# Fitting a minibinder to a charged site on a bacterial nucleotidase

The site on this bacterial nucleotidase is rich in acidic and basic side chains, interspersed with glycine-containing stretches and little hydrophobic surface. Polar groups are already well served by water, so a binder must replace the interactions it displaces. The structures and binding effects described here were computed rather than measured, and may be mistaken.

Target: MPESVLGIDFGRVIEGGLGTDEAADTSFLGSSLEEAMESPATPGAFEVIPRLVELFEGRVWIISKCGEETQRKTVAWLDRHDFYGRTGLPRGNVRFCRERAEKAVHCRDLGITHMIDDRLDVHRAIREVVPHLYLFGPQDGEIPDWVVHTPDWSAVEAVLTATPAC

Starting binder: QPTENEREGDRAYRAWVKFRGGRRLDLNDPADIEAFREWLVENFDPEFDAEPYLAYLREREAQ

The predicted pose of the binder on its target:
Amino acid sequence: MPESVLGIDFGRVIEGGLGTDEAADTSFLGSSLEEAMESPATPGAFEVIPRLVELFEGRVWIISKCGEETQRKTVAWLDRHDFYGRTGLPRGNVRFCRERAEKAVHCRDLGITHMIDDRLDVHRAIREVVPHLYLFGPQDGEIPDWVVHTPDWSAVEAVLTATPAC
Amino acid sequence: QPTENEREGDRAYRAWVKFRGGRRLDLNDPADIEAFREWLVENFDPEFDAEPYLAYLREREAQ
């Protein structure tokens, strides 16, 4: 079997997602660097991600499409919350880009086999290169049949610990 | 039902208002609109299409 490699988006997936806490996402994006570092993790992220890092034997990457200011906030947030120590994610396993096409390039170069992202447009852009697509969190629109909807981190863990097809 | 641009735009707009200390976008001030466009690129999503969203805001304010 080819090795499985997990990609995880940051915004609203690791940080500030789920439920009625639109204020957390708004606070991260609209705040100073210092305030953004205090934004809460998405419920379940610190519980599930360490088990996924173990499951994927460390082959886990954060891949985030965002502008330079949010990139700076993201780096600071990961350090502030001891994300690498708490999850076991290797410190160098973070990639940023500004365009969906670049996210697809990262996925191809890293051999990403499983991607968790809350945005359907991202999944559409990487669909030709990533075989297993997990649409994270609550969704307002129709969900196509070529993604697996994972409304929260419990759902992610359940799907990824089942016997995956290749 | 709102479009994806309108939903994403409203998310960005709430963060912009927070960034502004609670001040809303002034649709009659070209400098304010340009600041919003620049902020969207670096703080929200460099690929967000701001022009349909700005048109949507103008239509909503006119009502």
């Amino acid at each position: 079997m080819p090795e499985s490699v997990l990609g995880i988006d940051f915004g609203r997936v690791i940080e500030g997602g789920l439920g009625t806490d639109e204020a957390a996402d708004t606070s991260f994006l609209g705040s100073s660097l210092e305030e953004a570092m205090e934004s809460p993790a998405t419920p379940g992220a610190f519980e599930v991600i360490p088990r996924l890092v173990e499951l994927f034997e460390g082959r886990v990457w954060i891949i985030s499409k965002c502008g330079e200011e949010t990139q700076r906030k993201t780096v600071a947030w990961l350090d502030r919350h001891d994300f690498y120590g708490r999850t076991g994610l290797p410190r160098g396993n973070v990639r940023f880009c500004r365009e969906r096409a670049e996210k697809a390039v990262h996925c191809r170069d890293l051999g990403i086999t499983h991607m968790i992202d809350d945005r359907l447009d991202v999944h559409r852009a990487i669909r030709e290169v990533v075989p297993h697509l997990y649409l994270f969190g609550p969704q307002d629109g129709e969900i196509p049949d070529w993604v697996v909807h994972t409304p929260d981190w419990s759902a992610v863990e359940a799907v990824l610990t089942a016997t995956p097809a290749c | 039902q709102p479009t994806e641009n309108e939903r994403e735009g409203d998310r960005a707009y709430r963060a912009w208002v927070k960034f502004r200390g609670g001040r809303r976008l002034d649709l009659n001030d070209p400098a304010d609109i340009e600041a919003f466009r620049e902020w969207l690129v670096e703080n929200f999503d460099p690929e967000f299409d701001a022009e349909p969203y700005l048109a949507y805001l103008r239509e909503r304010e006119a009502q």

The binder had 63 residues and three helices. Each round edited the parent, meaning the best design up to that point.

## Round 1: K18L

K18, in the binder's first helix, lay against target T26, S27, G30 and S31. The K18L variant's predicted binding was severely impaired, and it was discarded. No reliable bound arrangement emerged. Lysine's flexible chain and charged tip probably suited this polar patch better than a branched hydrocarbon did.

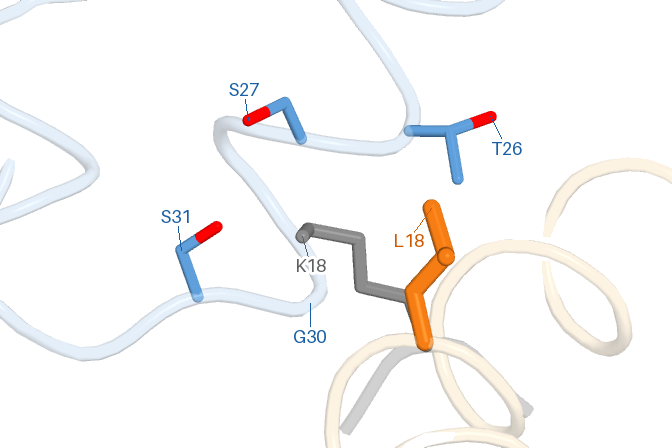
K18L overlaid on the parent's pose near target T26, S27, G30 and S31, with the old side chain gray, the new one orange and target residues blue. Only one of the repeated predictions is pictured each time, with dashes for its possible hydrogen bonds; the text follows the consensus of the predictions, so the two can differ.

## Round 2: F19Q, E42R and Y56R

Binder F19 rested on target G30 and shared a backbone hydrogen bond with it. E42, late in the second helix, hydrogen-bonded to the backbone of target E68, E69 and T70 and formed a salt bridge with target R98. Y56 made no lasting contact.

Modelled binding was far weaker than the parent's, so the parent stayed. Q19 lost the hydrogen bond, while R42 paired with target E69 but gave up R98 and T70. Either change could have contributed.

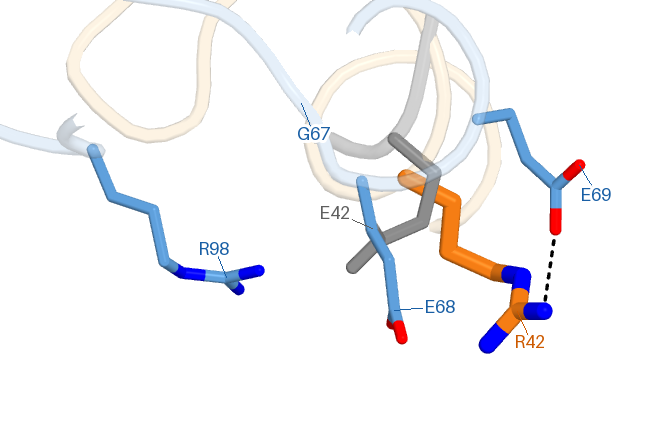
E42R beside target G67, E68, E69 and R98.

## Round 3: K18H, W39L and P46K

Besides K18, this round changed binder W39, which grazed target L29 and G30, and P46, which sat in the loop after the second helix against target C66, G67 and R98. The computed effect on binding was strongly unfavorable, and none of the edits was kept. Without a dependable model of the complex, the cause remained uncertain, though losing K18 had been costly before.

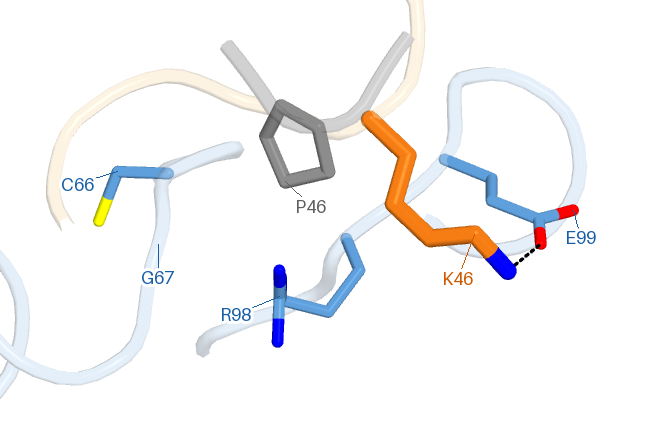
P46K beside target C66, G67, R98 and E99.

## Round 4: F19Y and F48Y

Binder F19 lay over target G30, whereas F48, in the loop, had no steady partner. The model expected binding to rise, and this variant became the parent. Y19 preserved both the packing and the backbone hydrogen bond, and Y48 remained away from the target. The contacts did not explain the gain or show which added hydroxyl mattered.

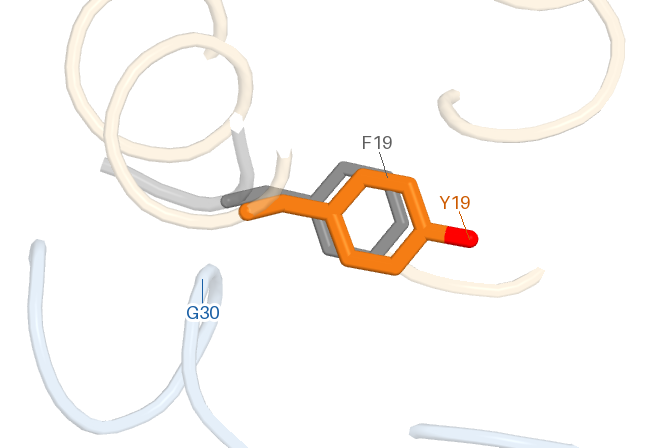
F19Y beside target G30.

## Round 5: E42D and D45I

Binder E42 reached target R98 and the E68–T70 backbone, while the loop residue D45 formed salt bridges with target K65 and R119. With both edits, the binder was predicted to underperform the parent, which was retained. D42 lost R98 and T70, and I45 had only nonpolar contact with K65. This round alone could not separate their effects.

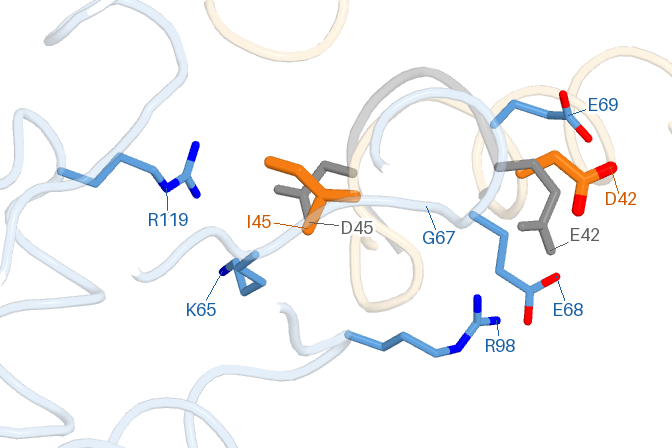
E42D and D45I among target K65, G67, E68, E69, R98 and R119.

## Round 6: R11T, Y19N and V41L

Binder R11, in the first helix, formed a salt bridge with target D25 while lying against the like-charged target R12. Y19 covered target G30, and V41 skimmed target G67 and R98.

Predicted binding was greatly impaired, and the edits were dropped. T11 lost the salt bridge, N19 lost the backbone hydrogen bond to G30, and L41 remained marginal. Both first-helix edits were plausible causes.

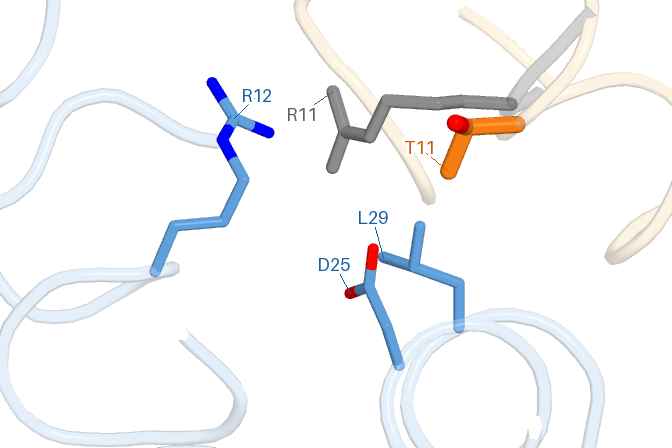
R11T near target R12, D25 and L29.

## Round 7: E42D

This edit alone shortened the binder glutamate that paired with target R98 and met the E68–T70 backbone. Computed binding was weaker than the parent's, so E42 stayed. Aspartate made backbone hydrogen bonds with E68 and E69 but lost T70 and R98. Since the charge was unchanged, reach probably mattered. This edit could have accounted for the setback in round 5.

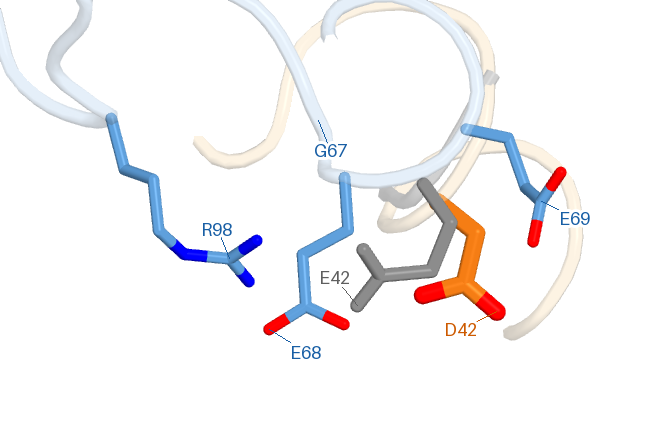
E42D beside target G67, E68, E69 and R98.

## Round 8: E47D

Binder E47, in the loop, formed salt bridges with target K65 and R100, hydrogen-bonded to the R100 backbone and touched target E99. The prediction for E47D was unfavorable, and the parent stood. D47 held R100 but lost K65, suggesting that glutamate's extra methylene was needed to span the two basic residues.

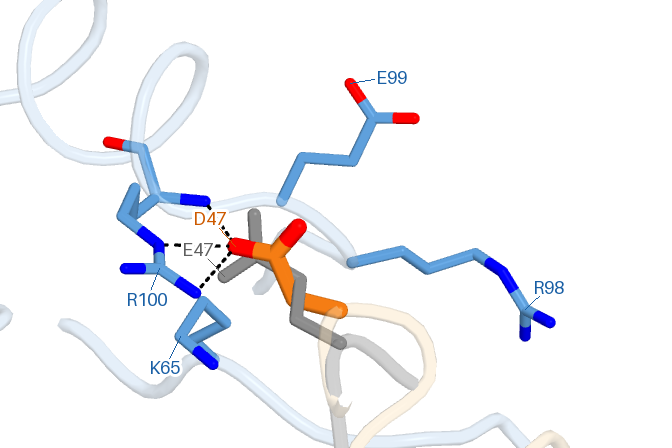
E47D among target K65, R98, E99 and R100.

## Round 9: E8D, E42D and D45I

Binder E8, in the first helix, paired with target R12 and R119. E42 and D45 held the salt bridges described in round 5. The model expected binding to hold about level, so the parent was unchanged.

D8 kept only R119, while D42 and I45 again gave up their salt bridges. Because those two edits had fared worse without it, E8D appeared to compensate, although the contacts did not reveal how.

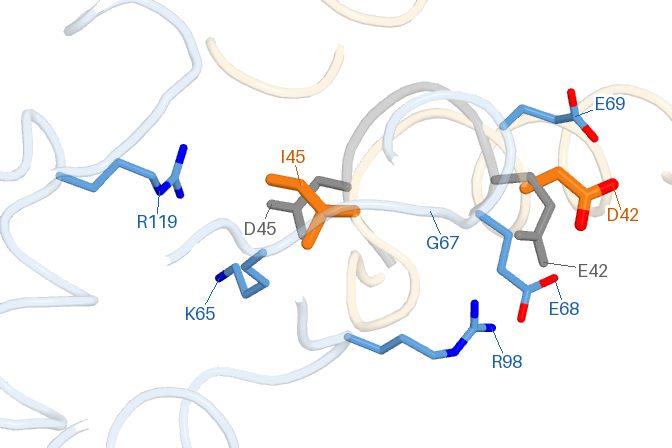
E42D and D45I among target K65, G67, E68, E69, R98 and R119.

## Round 10: P46D

In this parent, binder P46 nestled against target C66 and R98. With P46D, the binder was predicted to fall far short of the parent, and proline was kept.

D46 gained a salt bridge with R98 but lost C66, and the distant pairing of binder R14 with target E22 disappeared. Proline restricts backbone rotation, so it may have held the loop in a shape worth more than the added ion pair.

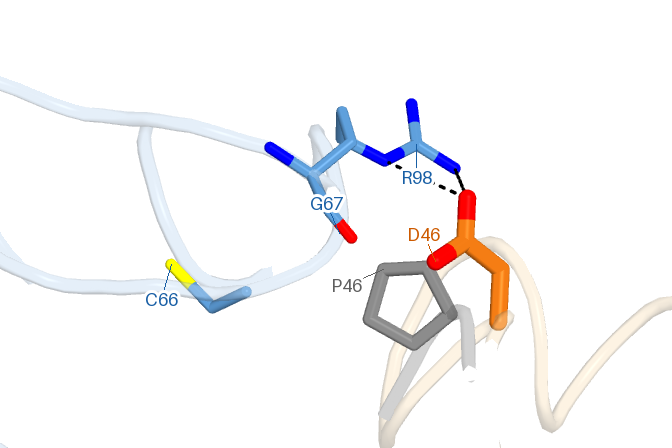
P46D beside target C66, G67 and R98.

## Round 11: E8D, N43S and A50P

Binder E8 paired with target R12 and R119. N43, in the second helix, touched target E69 and hydrogen-bonded through its backbone to target T70. A50, early in the third helix, had no regular contact.

Predicted binding improved, and all three edits were carried forward. D8 kept R119, S43 kept the T70 bond, and P50 stayed clear of the target. Target R119 gained a salt bridge with binder E4 and lost the one with D45. Round 9 hinted at a benefit from E8D, but no edit was isolated here.

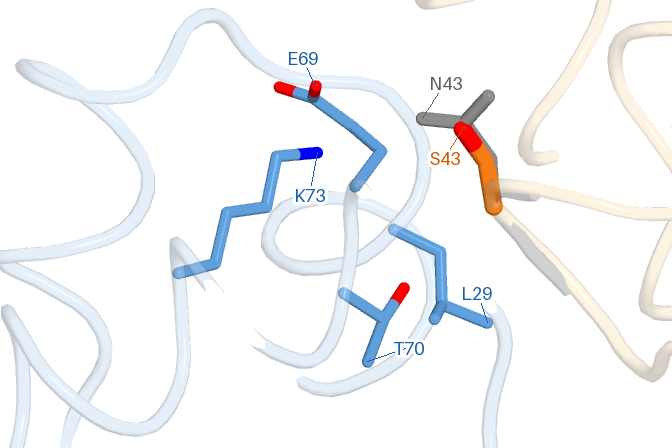
N43S near target L29, E69, T70 and K73.

## Round 12: S43L

Binder S43 contributed a backbone hydrogen bond to target T70. The S43L variant's modelled binding was much weaker than the parent's, and it was set aside. Leucine preserved that bond and touched target E69, as asparagine had, so no lost contact explained the drop. A bulky hydrophobic group may have suited this acidic neighborhood less well than a small polar one.

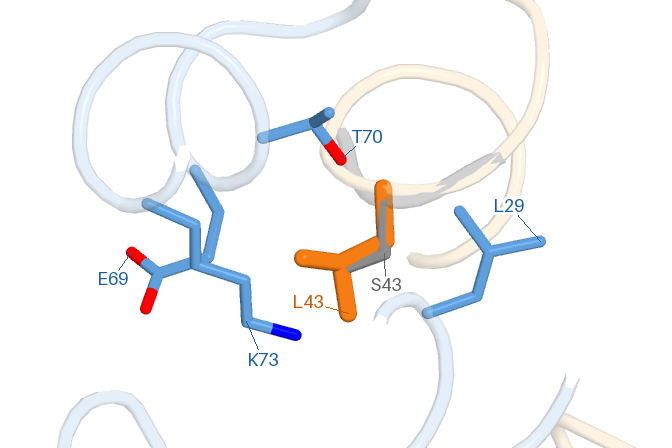
S43L near target L29, E69, T70 and K73.

## Round 13: P2R, E42D and E47D

Binder P2, near the amino terminus, made no steady contact, while E42 paired with target R98 and E47 with target K65 and R100. The computed effect was unfavorable, leaving the parent in place. R2 found no partner, D42 lost R98, and D47 touched K65 without forming a salt bridge. The result agreed with the earlier rounds that shortened each glutamate separately.

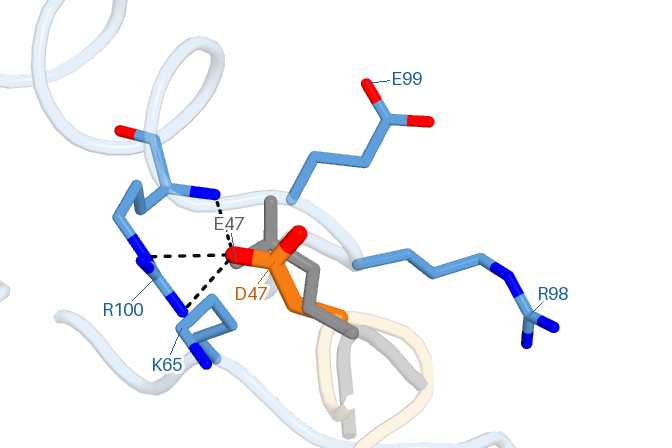
E47D among target K65, R98, E99 and R100.

## Round 14: D45I

By now, binder D45 formed a salt bridge only with target K65. For D45I alone, the model expected binding to rise, and the variant became the parent.

I45 leaned against K65, whose side chain is largely hydrocarbon. Binder F44 gained a backbone hydrogen bond with target G67, and binder R11 reached target L29. With E47 still balancing the charge of K65, nonpolar contact was probably more useful here than a second carboxylate.

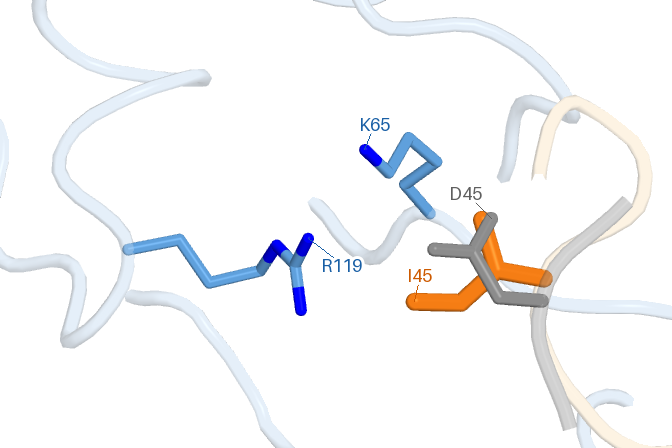
D45I near target K65 and R119.

## Round 15: I45N

Binder I45 lay against target K65. With asparagine in its place, the binder was predicted to lag far behind the parent, so isoleucine stayed. N45 hydrogen-bonded to K65, but binder F44 and P46 lost their contacts with target G67. Both polar residues tried here ranked below isoleucine, suggesting that its hydrophobic bulk helped seat the loop.

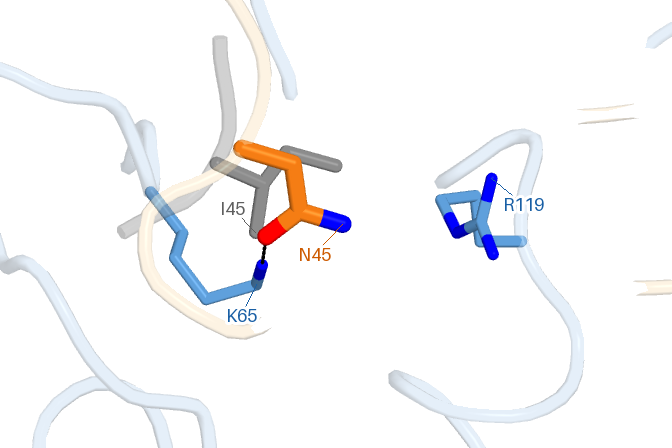
I45N near target K65 and R119.

## Round 16: R11V and E47Q

Binder R11 paired with target D25 and touched target R12 and L29, while E47 bridged target K65 and R100. Predicted binding was sharply impaired, and the parent was retained. V11 only brushed target T26 and L29. Q47 kept the hydrogen bond to the R100 backbone but formed no salt bridges. The lost charge pairs were the likely cause, though the two edits' shares were unresolved.

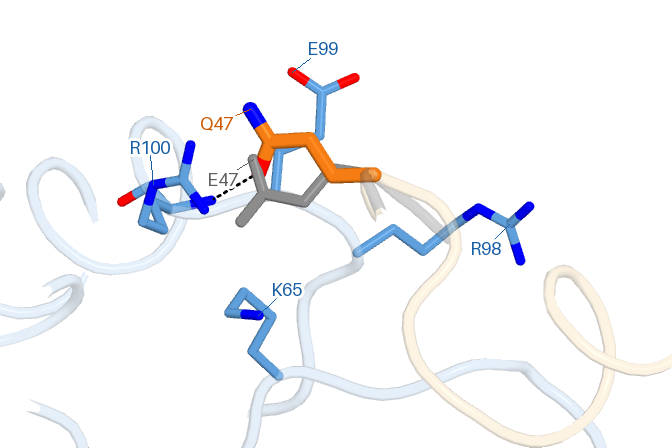
E47Q among target K65, R98, E99 and R100.

## The final design

The best design came from round 14 and carried E8D, F19Y, N43S, D45I, F48Y and A50P. Its interface was modelled with confidence, and its predicted binding was far better than the starting binder's.

Final binder: QPTENERDGDRAYRAWVKYRGGRRLDLNDPADIEAFREWLVESFIPEYDPEPYLAYLREREAQ

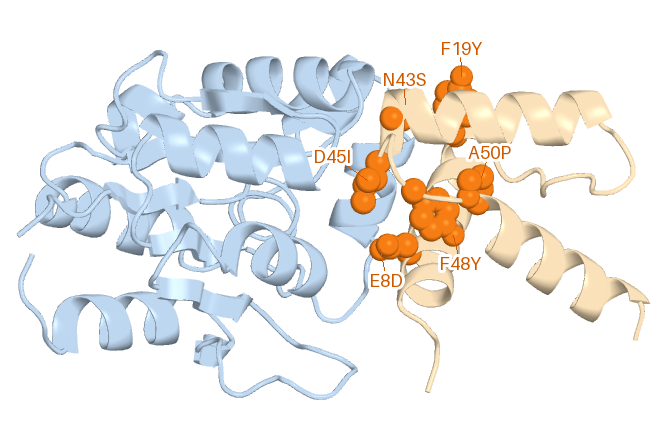
The final complex, with the target pale blue, the binder pale orange and side chains that differ from the start shown as orange spheres.

## What the target wants from a binder

Along the binder's first helix, the predictions favored complementary charges: D8 facing target R119, R11 facing target D25 and R14 facing target E22. They also favored lysine at 18 and an aromatic ring at 19 over target G30. The evidence for positions 8, 11 and 19 came from combined edits, and position 14 was never varied.

The other half of the interface ran from binder position 42 to 47. There the predictions favored glutamate at 42 beside the target's E68–E69 backbone, although its R98 salt bridge was absent from the final model. They favored a small polar residue at 43, followed by the unvaried F44 against target L29. The loop did best with hydrophobic isoleucine at 45, rigid proline at 46, and a glutamate at 47 long enough to bridge target K65 and R100.

The predictions argued against shortening either glutamate, placing leucine at 18 or 43, making position 45 polar, or trading P46 for a charge. A new hydrogen bond or salt bridge did not compensate when the surrounding fit suffered.